# Shaping a minibinder against an Achromobacter DUF7674 protein

A tryptophan near the C-terminus is the landmark of the site on our target, a DUF7674 family protein from Achromobacter. All structures and binding outcomes here are computed predictions, and none comes from an assay.

Target sequence: MMEVLRGFVNKFRQCEFIRCGLEDEVEYWGEDIPVMLLFARIGREIVENFDKTPLETRRWIFSLIEEGMSDPDLNLQNHVATGLLEALDGSMKRDGYAMGDEISCQLGKQSQEYLVEWQKWSN

Starting binder, 74 residues: QTLEEAERLAKEAVELYERVKALAGNEKGLPLFRLASKVSSVIEMKEWGLVIDTIEPAESAIKALKKIEEYLKQ

Each design edits the template, meaning the best binder so far, and is compared with it. The starting binder has no reliably modelled position on the target.

## 1. W48K

The predicted affinity conferred by W48K exceeds that of the starting binder. Lys48, in binder helix 2, forms a salt bridge with target Asp32, hydrogen-bonds to its backbone and rests against target Pro34. This charge pairing, which tryptophan cannot offer, probably helps settle the binder in place. W48K enters the template.

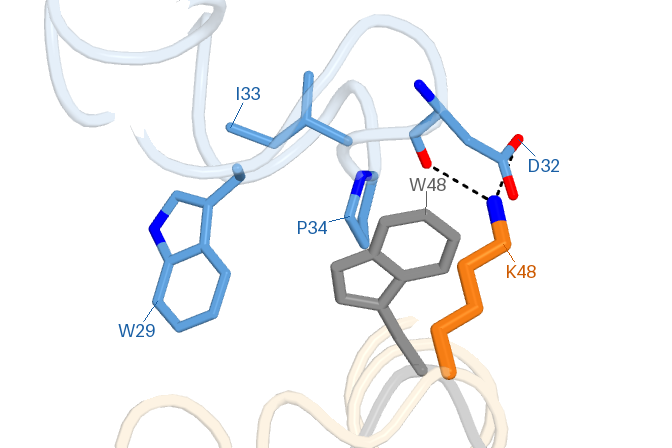
W48K beside target Trp29, Asp32, Ile33 and Pro34, with the old side chain gray, the new one orange and target residues blue. Throughout, dashed lines are the polar contacts of just the one model drawn; the text goes by what most predictions agree on, which may be fewer bonds.

## 2. Y71K

Given Y71K, predicted binding drops. Tyr71 in binder helix 3 lies against target Trp121, and so does the lysine. A flexible, charged chain is probably a poorer partner for the indole than an aromatic ring is. Tyr71 stays.

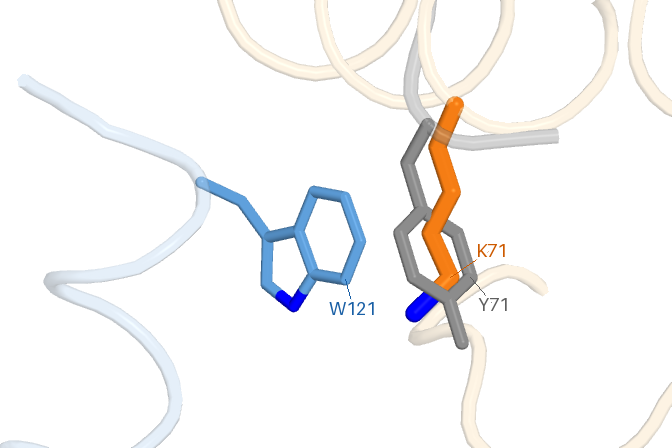
Y71K beside target Trp121.

## 3. G29Y

With G29Y, the binder is expected to hold the target less firmly. Gly29, in a binder loop, only grazes target Glu117, and the tyrosine variant cannot be placed with confidence. The loop may need glycine's small size or backbone freedom. The edit is dropped.

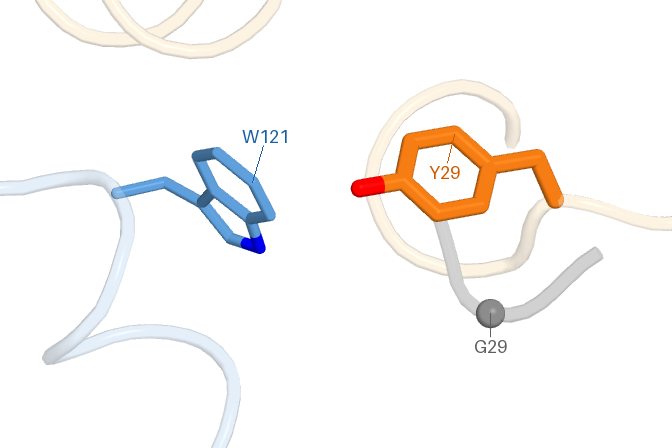
G29Y laid onto the template's pose, near target Trp121.

## 4. K67L

The computed affinity with K67L trails that of the template. Lys67 in binder helix 3 touches target Trp121 and Asn123 and hydrogen-bonds to the latter's backbone. With leucine the binding mode becomes uncertain, suggesting that the target's chain end prefers a polar neighbor. Lys67 remains.

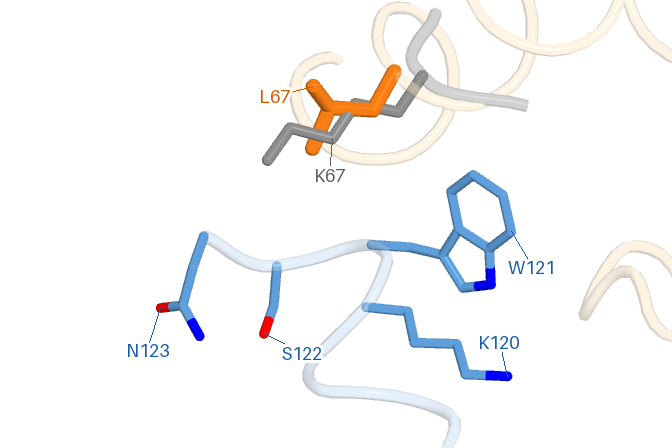
K67L with target Lys120, Trp121, Ser122 and Asn123.

## 5. A64L

Modelled binding falls sharply with A64L. Ala64 in binder helix 3 nestles against target Trp118 and Trp121, whereas the leucine variant finds no convincing fit. There is probably room for little more than a methyl group beside these rings. The template keeps alanine.

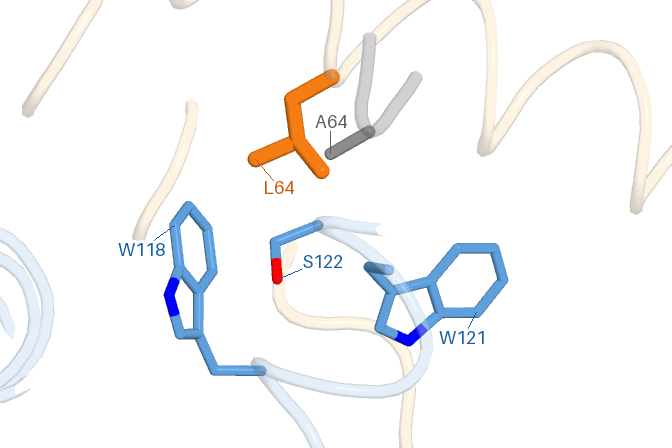
A64L with target Trp118, Trp121 and Ser122.

## 6. D53P

With D53P, the binder is predicted to grip the target more firmly. Both side chains, near the start of binder helix 3, contact target Trp29 and Leu37. Proline plausibly suits these nonpolar partners better than a carboxylate does, and a helix's first turn readily accepts its ring. D53P is carried forward.

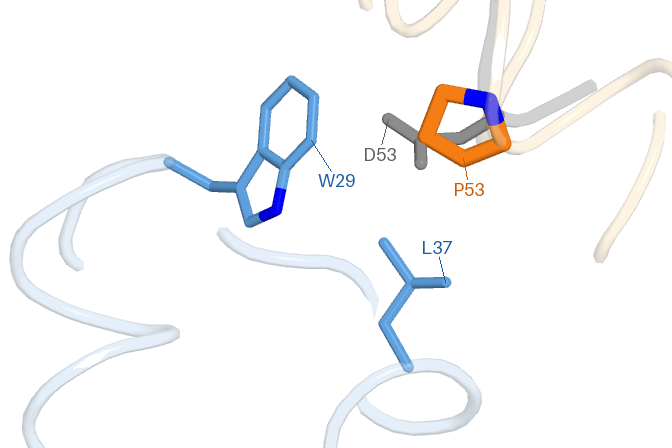
D53P beside target Trp29 and Leu37.

## 7. S37A

The predicted affinity conferred by S37A about equals that of the template. Ser37 in binder helix 2 hydrogen-bonds to target Asn78, while alanine keeps the contact without the bond. That bond seems to add little, perhaps because water serves as well. The template retains serine.

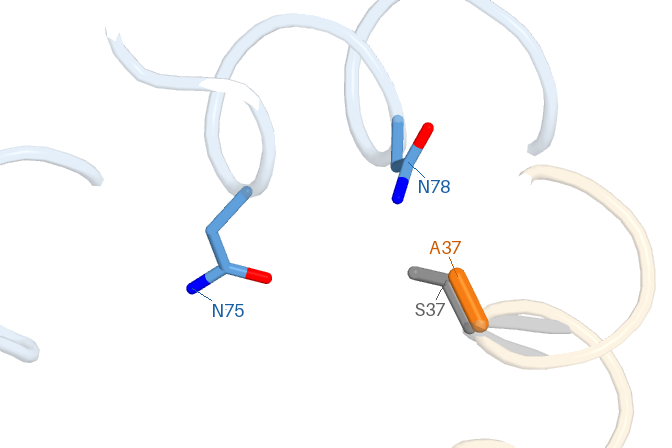
S37A near target Asn75 and Asn78.

## 8. I68P

Given I68P, computed binding drops steeply. Ile68 leans on target Trp121, and proline leaves no dependable model of the complex. This deep into binder helix 3, proline would remove a backbone hydrogen bond and likely distort the surface facing the tryptophan. The edit is set aside.

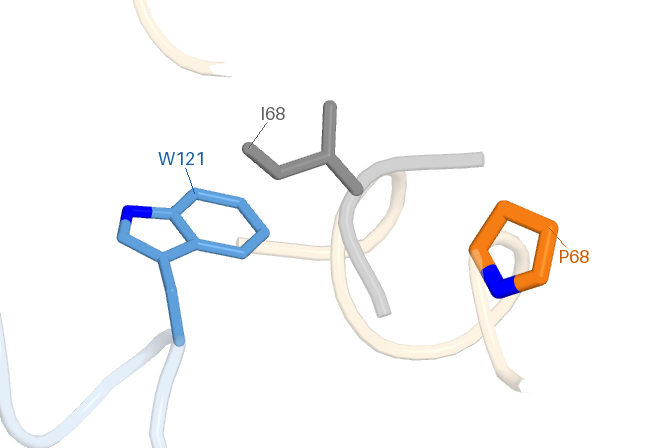
I68P laid onto the template's pose, beside target Trp121.

## 9. P53A/I68L

With P53A/I68L, the binder's predicted hold loosens. Both helix 3 positions keep their target partners, Trp29 and Leu37 for Ala53 and Trp121 for Leu68. Elsewhere, binder Leu30 loses its packing against target Trp121, as does binder Arg34 against target Asn78. The binder may shift subtly, but this design cannot separate the two edits. Neither is kept.

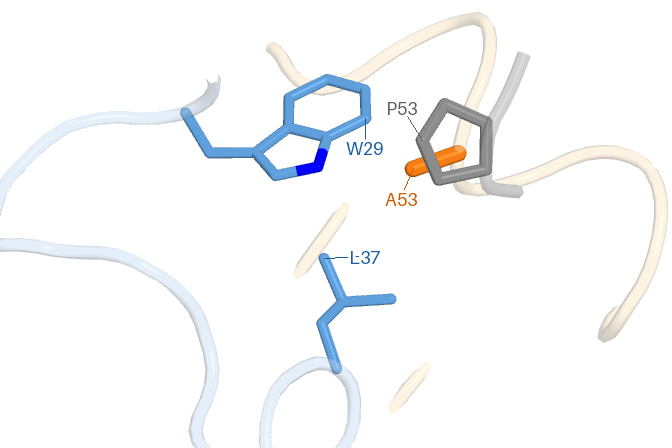
P53A beside target Trp29 and Leu37.

## 10. L3K/L50K

The modelled affinity with L3K/L50K falls short of the template's. Position 3 in binder helix 1 makes no lasting target contact either way. Binder loop residue Leu50 covers target Trp29 and Pro34, and lysine trades this for a hydrogen bond to the Trp29 backbone. Binder Phe33 and Arg34 also lose interactions with target Asn78. Lost nonpolar packing is a plausible cause, though L3K could affect the fold. Both leucines stay.

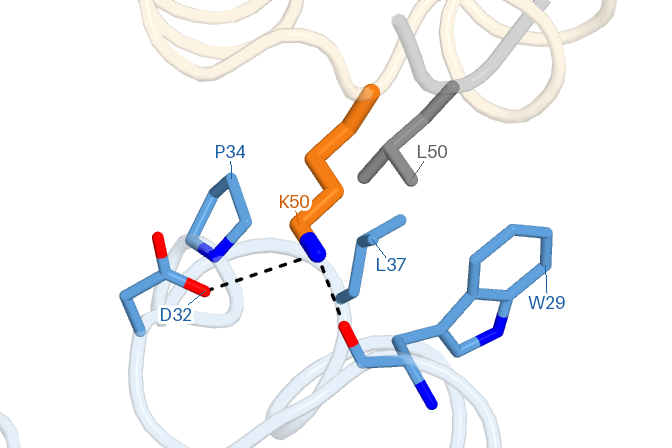
L50K with target Trp29, Asp32, Pro34 and Leu37.

## 11. K38I/K63A

Predicted binding plunges with K38I/K63A. In the template, Lys38 of helix 2 forms a salt bridge with target Glu86, while Lys63 of helix 3 touches target Ser122 and Asn123 and bonds to the Ser122 backbone. Neither replacement can make such polar links, and the variant has no trustworthy placement. Either loss could be responsible, and both lysines remain.

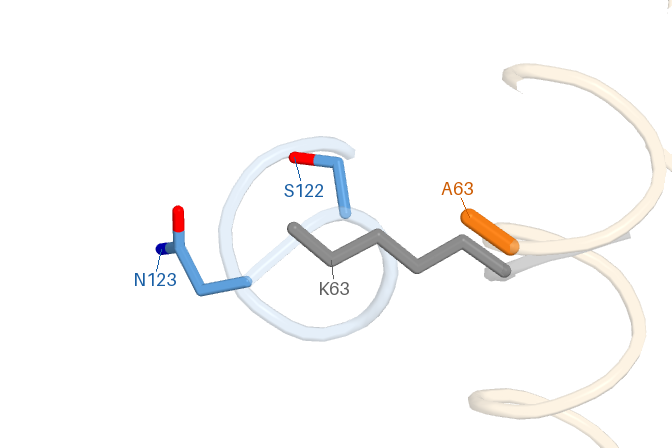
K63A laid onto the template's pose, near target Ser122 and Asn123.

## 12. S41L/K63E

With S41L/K63E, the binder is expected to hold less tightly. Leu41 in binder helix 2 keeps serine's contact with target Met36 and also reaches target Pro34. Binder Glu63 still touches target Asn123 but loses Ser122, perhaps because a carboxylate cannot donate lysine's hydrogen bond. Binder Lys38 gains packing against target Thr82 and Trp118, while helix 2 loses contacts with target Gln77 and Asn78. Neither edit can be singled out, and the template is unchanged.

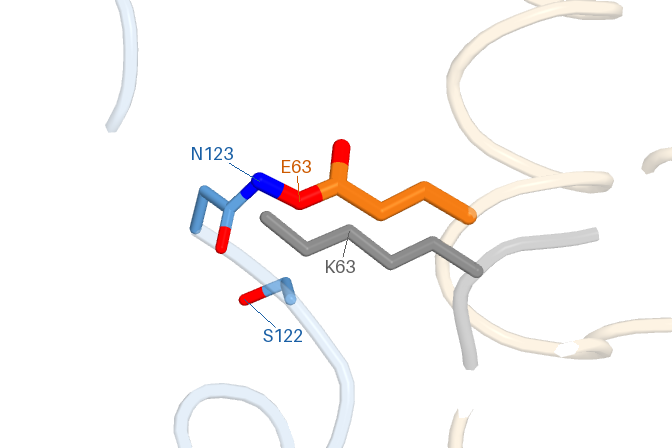
K63E beside target Ser122 and Asn123.

## 13. F33P/R34P

The predicted affinity conferred by F33P/R34P far exceeds that of the template. At the start of binder helix 2, Phe33 bonds through its backbone to target Asn78, which Pro33 only brushes in this model. Binder Arg34 hydrogen-bonds to target Gln77 and Asn78 and lies against Asn78, Ala81 and Tyr114; its replacement keeps just the packing with Asn78 and Tyr114. Binder Ser37 also lets go of target Asn78, while binder Lys38 gains contact with target Thr82.

These contacts do not explain so large a gain. The prolines may stiffen the start of the helix in a shape suited to binding. Both enter the template, their separate contributions unknown.

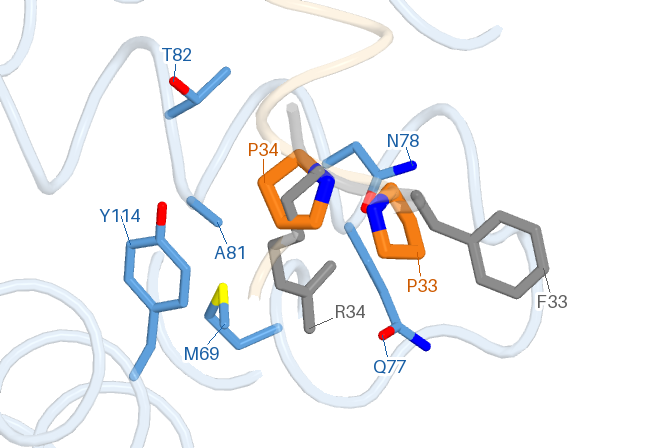
F33P/R34P with target Gln77, Asn78, Ala81, Thr82 and Tyr114.

## 14. I52E

Given I52E, computed binding rises. Neither side chain at this position in binder helix 3 steadily touches the target, although binder Met45 now meets target Met36. The effect is probably indirect, since a negative charge near a helix's N-terminus often stabilizes it. I52E is carried forward.

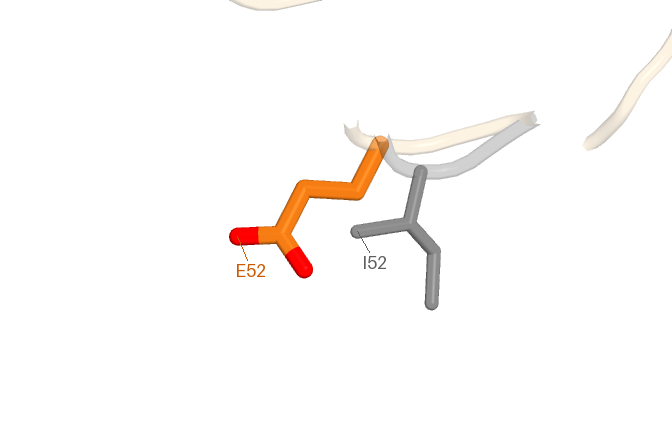
I52E, with no target residue close enough to be drawn.

## 15. I68L

With I68L, the binder is predicted to hold the target about as firmly. Leucine preserves the contact with target Trp121, and binder Lys63 loses its bond to target Ser122 at no evident cost. This points to P53A as the likelier liability in design 9, although the template has since changed. Ile68 stays.

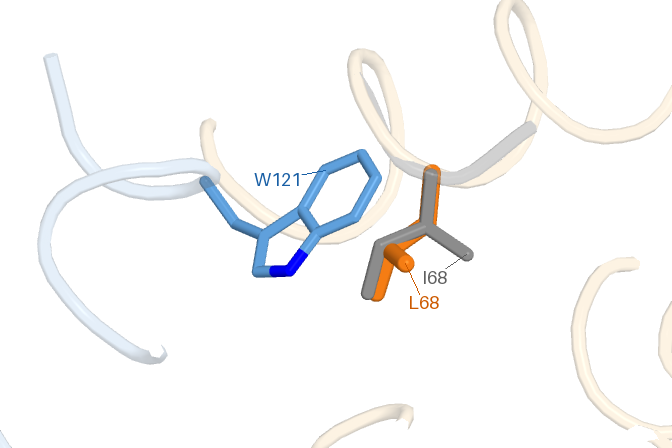
I68L beside target Trp121.

## 16. P34N

The computed affinity with P34N trails that of the template. In the current template, binder Pro34 sits against target Asn78, Ala81 and Tyr114. Asparagine keeps only the Tyr114 packing, while both it and binder Ser37 gain hydrogen bonds to target Asn78. Proline's fit and rigidity appear to be worth more than these bonds, and it remains.

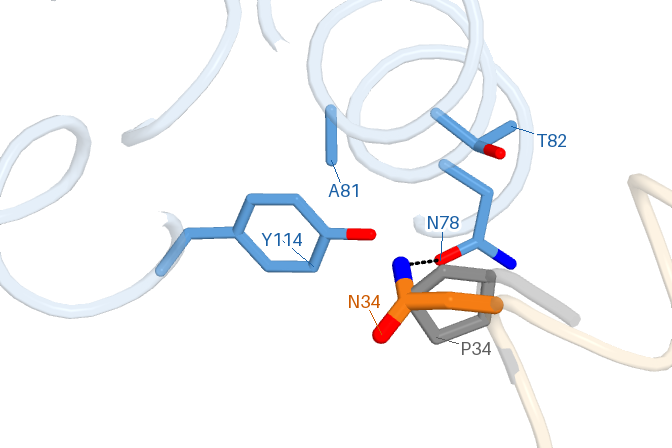
P34N with target Asn78, Ala81, Thr82 and Tyr114.

## 17. K67N

Predicted binding stays roughly level with K67N. Like lysine, binder Asn67 touches target Trp121, and it adds hydrogen bonds to the backbones of target Trp121 and Asn123, while binder Lys63 loses its bond to target Ser122. Set beside K67L, this suggests that polarity matters more here than charge. The template keeps lysine.

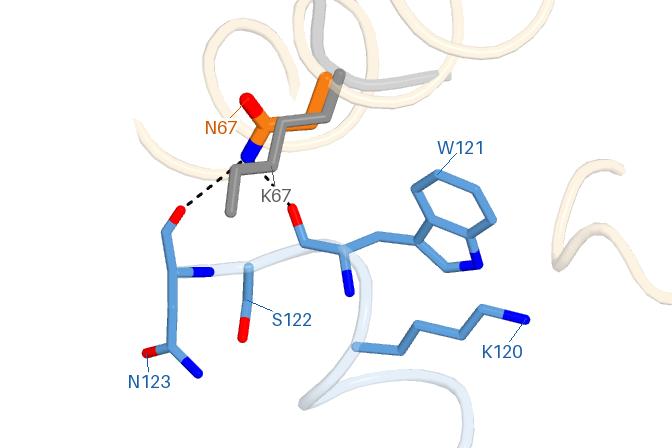
K67N with target Lys120, Trp121, Ser122 and Asn123.

## What the target asks of a binder

The best design overall carries F33P/R34P/W48K/I52E/D53P. It has a confidently modelled interface and is predicted to bind far better than the starting binder.

Final sequence: QTLEEAERLAKEAVELYERVKALAGNEKGLPLPPLASKVSSVIEMKEKGLVEPTIEPAESAIKALKKIEEYLKQ

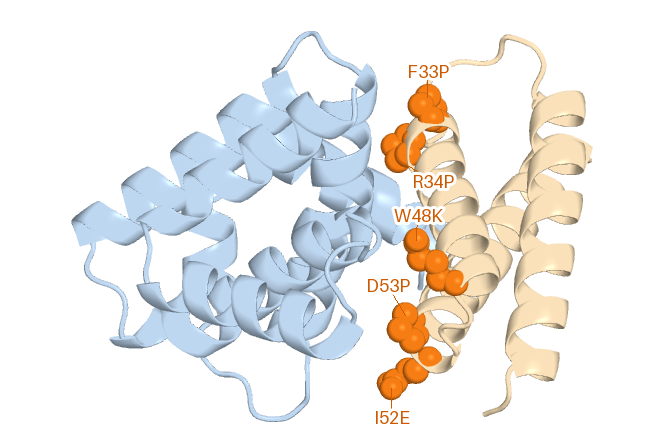
The final complex, with the target pale blue, the binder pale orange and side chains that differ from the start as orange spheres.

The predictions favor surrounding target Trp121 with binder Leu30, Pro31 and a closely fitted helix 3: small alanine at 64, polar lysine or asparagine at 67, isoleucine or leucine at 68, and aromatic tyrosine at 71. Across the target's nonpolar patch of Trp29, Pro34, Met36 and Leu37, the favored design places Met45, Leu50 and Pro53. Binder Lys48 and Lys38 pair with target Asp32 and Glu86, respectively, although Lys38, like Lys63, is tested only alongside another edit. At the binder's helix starts, the predictions favor glutamate at 52 and prolines at 33 and 34, the latter facing target Asn78, Ala81 and Tyr114.

They disfavor bulk at binder positions 29 and 64, leucine at 67, lysine at 71 and proline deep within helix 3. Near target Asn78, they favor a compact, rigid fit over additional hydrogen bonds.